Q: The target is the flagellar assembly factor FliW from Thalassospira, or possibly one domain of it: MKTDQQEDAMATTTGPNTTTTDAVPSAVKLTTLFGEREFVWDKAIYFPAGLKGFPDHNVFALASFPGESGNAFLLMQCLTEPELAFIVAPYNLESDTIRPEHLEQAFAIHGIKKNDGAVLLIVTLHKPDDGPVSMSVNLRAPIIIDTGRQAAYQHHLPEAGGYSFHHELG
The starting binder is a nanobody, with both chains numbered sequentially: QVQLVESGGGLVRPGGSLRLSCAASGSDFIAIAMGWYRQAPGKQRELVARITFNGYTEYADSVKGRFTISRDNAKNAVYLQMNSLKPEDTAVYYCNAVFGSGSIKEYWGQGTQVTVSS

Computed backbone of the complex, before any changes:
Amino acid sequence: MKTDQQEDAMATTTGPNTTTTDAVPSAVKLTTLFGEREFVWDKAIYFPAGLKGFPDHNVFALASFPGESGNAFLLMQCLTEPELAFIVAPYNLESDTIRPEHLEQAFAIHGIKKNDGAVLLIVTLHKPDDGPVSMSVNLRAPIIIDTGRQAAYQHHLPEAGGYSFHHELG
Amino acid sequence: QVQLVESGGGLVRPGGSLRLSCAASGSDFIAIAMGWYRQAPGKQRELVARITFNGYTEYADSVKGRFTISRDNAKNAVYLQMNSLKPEDTAVYYCNAVFGSGSIKEYWGQGTQVTVSS
């Protein structure tokens, strides 16, 4: 049921053990496909269950997507696997594109306080042979972030909402 | 399965111009970034210019103001307009494209020779 964005898991990763700061550097420098980036562990987001297709990749961080304007897109980079990253778009919680009750249920299931909840949508860039280029977001399985705990979950919304894995943005 | 096909290289006099082209085939997705690298004899491959799907560009300092990168997302194509060419621009130029989300994949063209000589 998940999108074709998910690939075979590549490498076994060793997630950080949060009890020992002497063994884990305060920052990590990664050579990403968008250049060298520095990430700090204190701002990392922990995914206890990983992402669909990547259950053993549990530590990610956000960075601005390369560009001079706006943060309509962010890079969500795995800190233990440099070739694992996602383009994500923040979801406006004032929007009705996702029914508010479905988000409230998602936050409640994960124990997320109302004021701590944030939502990211995975972006796909489409090039159909016949038709215009487009972008879509995964409305069916948003990333739900608990900003208070710095934890996140890829949550599957109810089928009754009719949410698409490839909701077109225009 | 993705293949990059380059064209536009050649021999040109100092001060001249060339336009490199590269198109990616075999994908249902837009490349998230495309660019050009070059490698001169005895030197390491270096980034010349890169452009993202949303239009952000990056240039090596040595080519700023002389080279212009552009792309056509519908064709998954990238172009490098090279003006005011100098002998030190002589190199093999390689097209590069980055695809995917999740497991990101990088693809390279075969290279096209650019020679700037009297």
How does it sit?

A: Nothing here has been made or tested; all structures and outcomes are predictions. CDR1 pairs its backbone with target L125 and K127, and CDR3 does likewise with E83 and A85. In CDR2, binder F53 nestles among target F65, F73 and L125.

Q: What does F29Y+I32P+V98L do?

A: It is predicted to be harmless, with no clear gain, so the start remains the working design. Y29 keeps target T124, P32 adds L125 to its I87 contact, and L98 reaches F34 as well as L33. However, binder N54 and N76 lose their contacts.

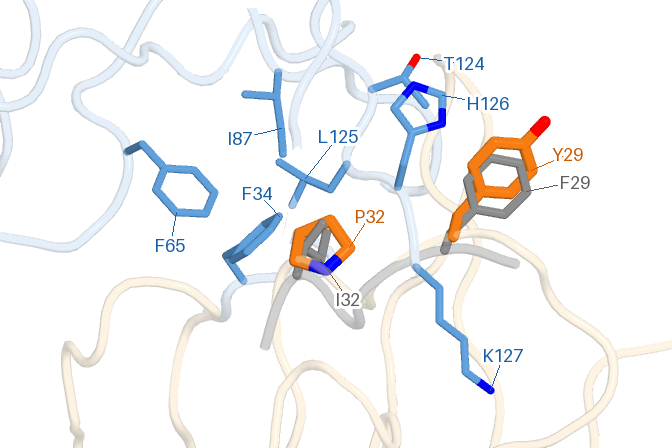
I32P and F29Y near target I87, T124 and L125, with old side chains gray, new ones orange and target residues blue. Throughout, dashed lines are the polar contacts of just the one model drawn; the discussion ignores those that don't recur across predictions.

Q: And F29Y+I32P alone?

A: The predicted effect is positive, and this becomes the working design. Y29 still rests on target T124, while P32 touches L33, I87 and L125, where isoleucine met only I87. Proline may suit this hydrophobic patch and stiffen CDR1, though the two mutations share the credit. V98L apparently cancelled their benefit.

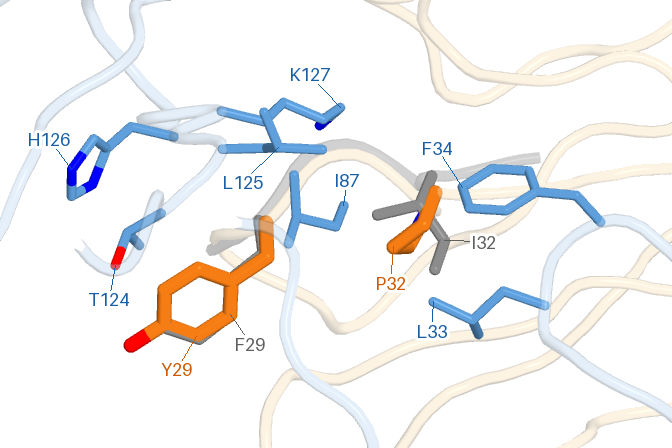
I32P and F29Y beside target L33, I87, T124 and L125.

Q: What about G100T+S101D+S103P?

A: This variant is predicted to be harmless but no better, and is dropped. Where glycine had no steady contact, T100 meets target L33 and hydrogen-bonds to the A85 backbone. P103 lies against target F54 and L84, closer than serine did. D101 only grazes target F86, and a charge near this hydrophobic strand might offset those gains.

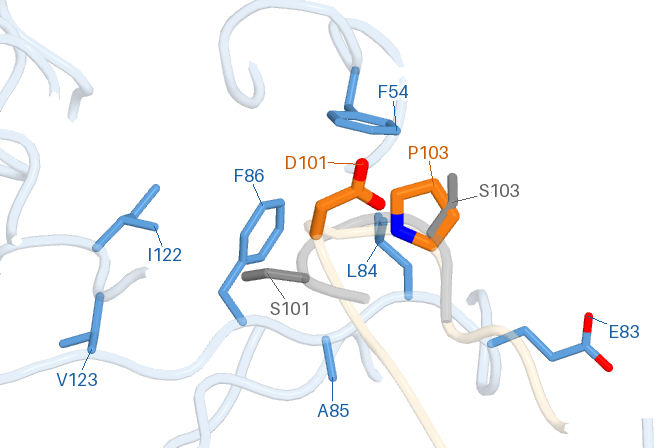
S103P and S101D near target F54, L84 and F86.

Q: How does Y29W+Y56R+G102L fare?

A: It is predicted to be very harmful, leaving no reliable placement for the binder. Previously Y29 touched target T124, Y56 touched P66, and G102 paired with the A85 backbone. Any of the three mutations could be responsible.

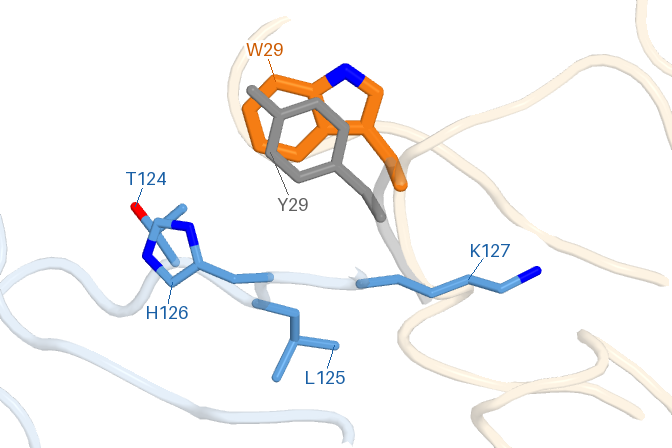
Y29W beside target T124 through K127.

Q: R50M+Y56N?

A: The predicted effect is strongly negative. M50 keeps arginine's contact with target F34 and adds P66, while N56 leaves P66 to hydrogen-bond with the G67 backbone. The binder shifts, and its T52 loses target F34. Tyrosine's ring may suit the proline better than a small amide does.

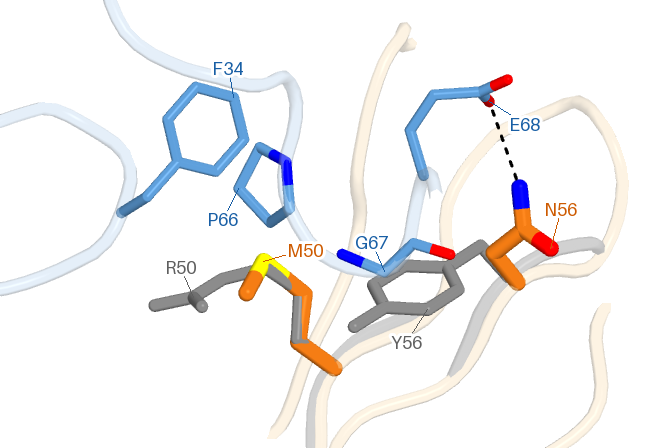
Y56N and R50M near target F34, P66 and G67, with the old binder laid onto the new pose.

Q: What happens with F53Q+N54Y+V98L?

A: It is predicted to be highly harmful, and no dependable pose emerges. Binder N54 only brushed the target and V98 touched L33, but F53 sat among target F65, F73, I87 and L125. Polar glutamine in that oily pocket is a plausible cause.

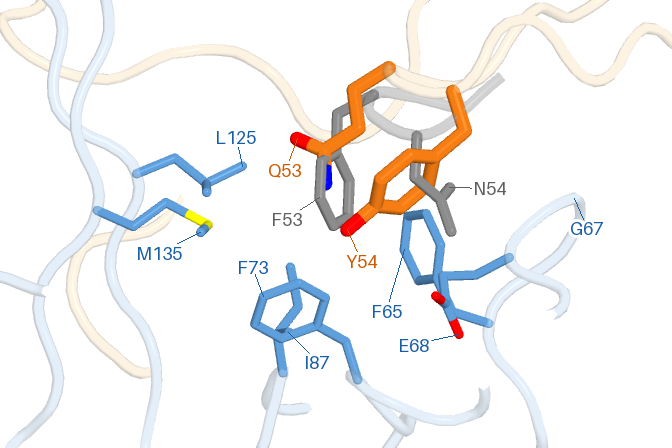
F53Q and N54Y near target F65, F73, I87 and L125.

Q: And P32H+F53M+N54H?

A: The predicted effect is sharply negative, with the binding mode unresolved. Besides changing the peripheral N54, this replaces binder P32 and F53, which both contacted target I87 and L125. Histidine is more polar than proline and methionine more flexible than phenylalanine, so either could fit poorly.

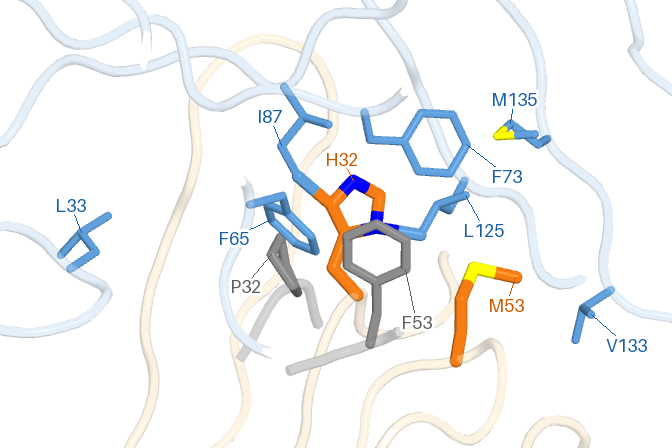
P32H and F53M near target L33, F65, I87 and L125.

Q: What does E58Y+S101Y do?

A: This pair is predicted to be very harmful. Y58 makes no steady contact, where glutamate skimmed target F34 and G35. Y101 replaces serine's glancing contacts by leaning on target T124 and hydrogen-bonding to the L125 backbone. It might compete with CDR1 there, but the contacts don't explain so large a loss.

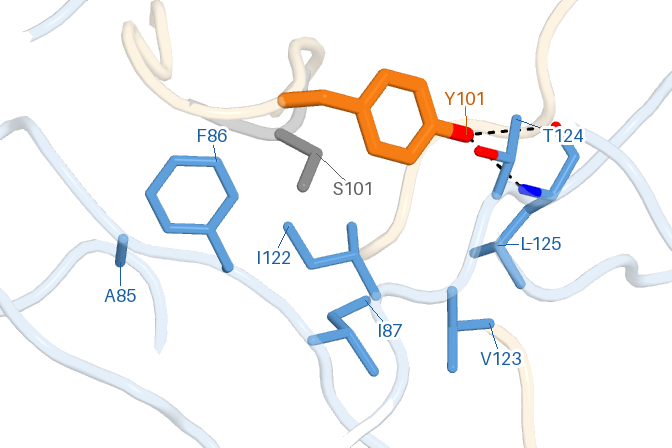
S101Y near target F86, T124 and L125.

Q: How about F53M+E58Q+G102L?

A: A large negative effect is predicted, and the binder finds no convincing position. E58 was marginal, so suspicion falls on removing the F53 ring from its pocket or adding bulk at G102, against target A85.

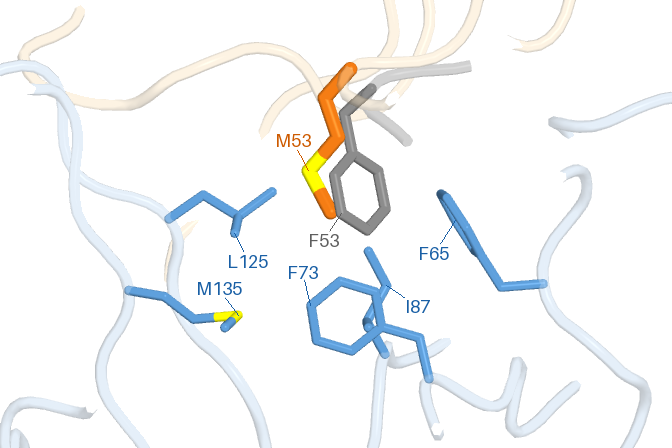
F53M among target F65, F73, I87 and L125.

Q: Y29S+G102L?

A: It is predicted to be severely harmful. S29 gives up tyrosine's contact with target T124. L102 loses glycine's backbone bond to A85, and binder I104 loses its bond to E83. Leucine may pry CDR3 off that strand, though the missing ring could matter too.

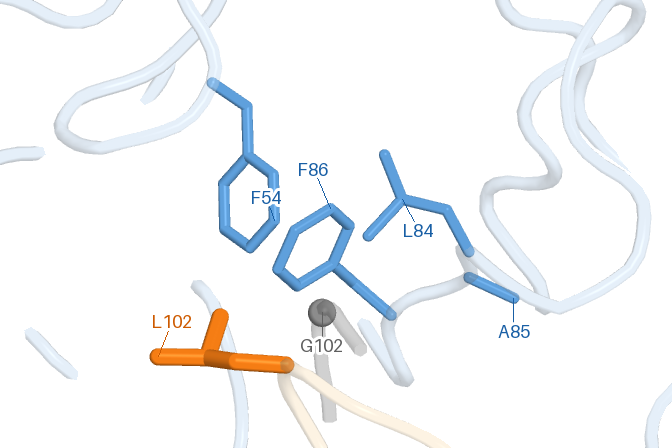
G102L near target F54, L84, A85 and F86.

Q: What comes of A33W+F53W?

A: The predicted effect is heavily negative. Binder W33 meets target L33, F34 and F65, where alanine hardly reached L33. W53 keeps target F65 and L125 but trades F73 and I87 for V133 and M135. The binder shifts, suggesting that two tryptophans overfill the space.

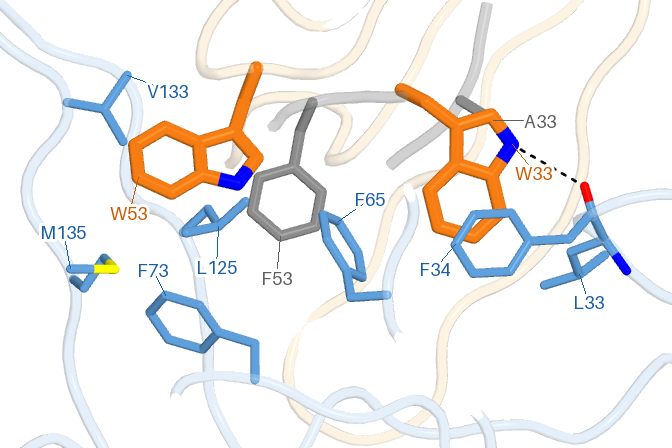
F53W and A33W near target L33, F34, F65 and L125.

Q: And G102A+S103I?

A: These are predicted to be harmful, though less drastically. Both new side chains touch target F54, which serine only skimmed, and A102 also reaches F86. Yet glycine's backbone bond to A85 disappears, hinting that even a methyl group disturbs the pairing.

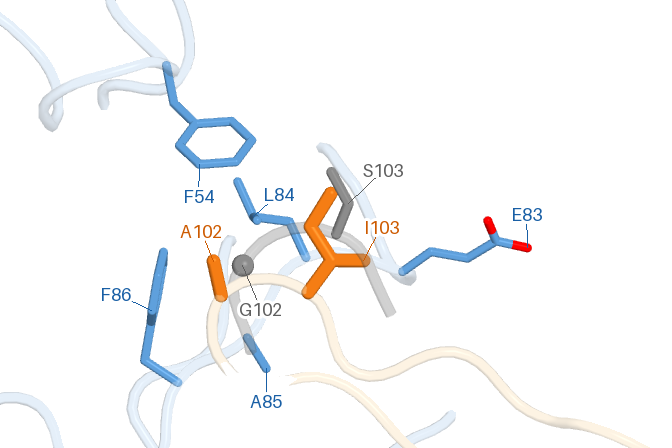
G102A and S103I near target F54, A85 and F86.

Q: What about D28Y+I30F?

A: The variant is predicted to be very harmful. Y28 removes a negative charge near target D129, F30 adds K127 to isoleucine's contacts, and both keep their backbone bonds. CDR3, however, loses its bonds to target A85 and E83, so extra bulk in CDR1 may unseat the other loop.

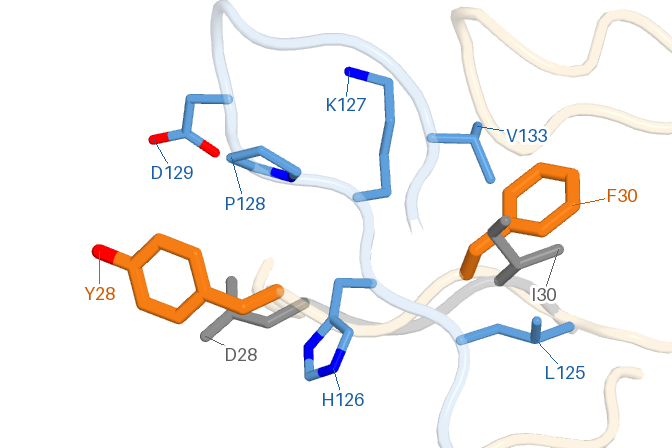
D28Y and I30F beside target L125, K127 and D129.

Q: I30Y+F53A+Y56W?

A: The predicted effect is strongly negative, with no trustworthy pose. Binder I30 lay along target L125, H126 and V133, and Y56 on P66. Enlarging them may cause crowding, while alanine probably leaves the F53 pocket empty.

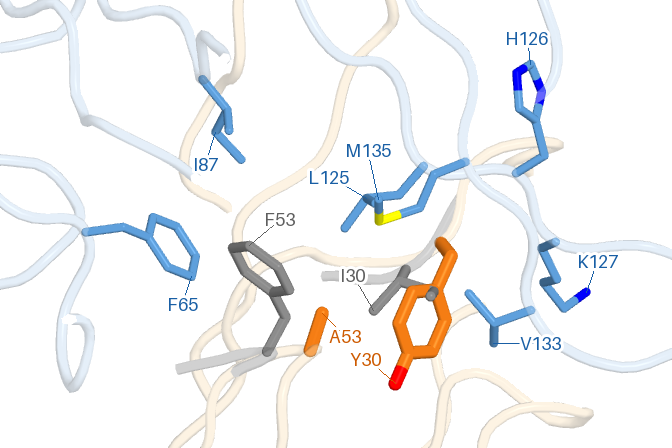
I30Y and F53A near target F65, L125, H126 and V133.

Q: How does I30L+G100T+S103P fare?

A: It is predicted to be helpful and becomes the working design. L30 keeps its hold on target L125 while trading H126 and V133 for K127, and binder D28 no longer sits near target D129. T100 adds contacts with target L33 and I87 and a bond to the A85 backbone. P103 settles on target F54, which serine only skimmed. Since G100T+S103P brought no gain alongside S101D, the difference lies in adding I30L, keeping S101, or both.

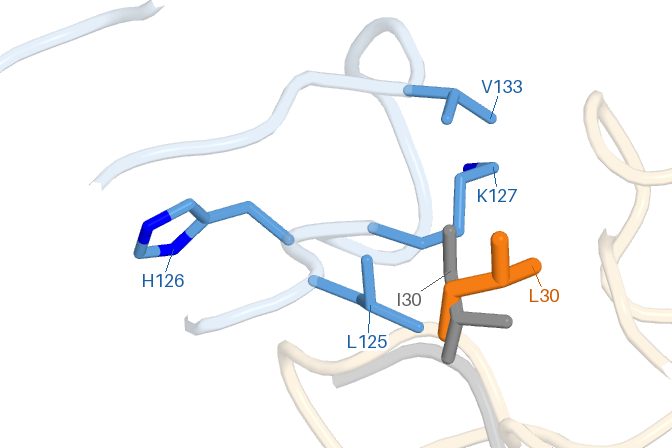
I30L beside target L125, H126, K127 and V133.

Q: Which design is best overall?

A: The one carrying F29Y+I30L+I32P+G100T+S103P, predicted to bind far better than the start, with a confidently modelled interface: QVQLVESGGGLVRPGGSLRLSCAASGSDYLAPAMGWYRQAPGKQRELVARITFNGYTEYADSVKGRFTISRDNAKNAVYLQMNSLKPEDTAVYYCNAVFTSGPIKEYWGQGTQVTVSS

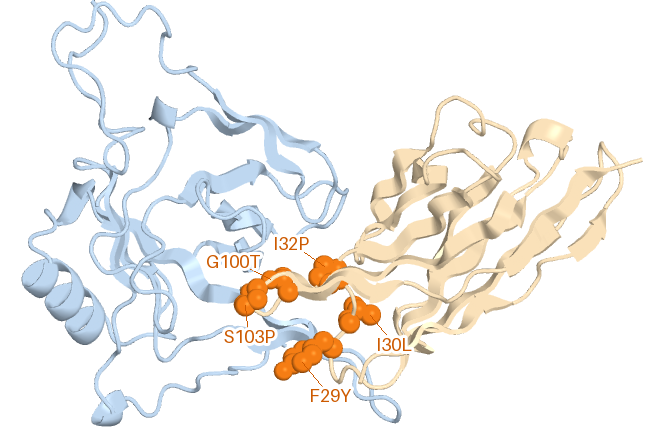
The final complex, with the target pale blue, the binder pale orange and the mutated side chains as orange spheres.

Q: What does this target want from a binder?

A: The predictions favor backbone pairing on two fronts: binder positions 28 and 30 with target K127 and L125, and 102 and 104 with A85 and E83. They favor glycine at 102 and phenylalanine at 53, facing target F65, F73 and L125. Every variant replacing either fares worse, though none changes one alone.

Around these, the preferred binder has tyrosines at 29 and 56 against target T124 and P66, an aliphatic residue at 30, and compact side chains on hydrophobic patches: P32, T100 and P103. The predictions discourage leucine at 98 and, more tentatively, large aromatics at 28, 30, 33 and 101. Extra contacts seem to offer little when they displace the binder or break its backbone pairing.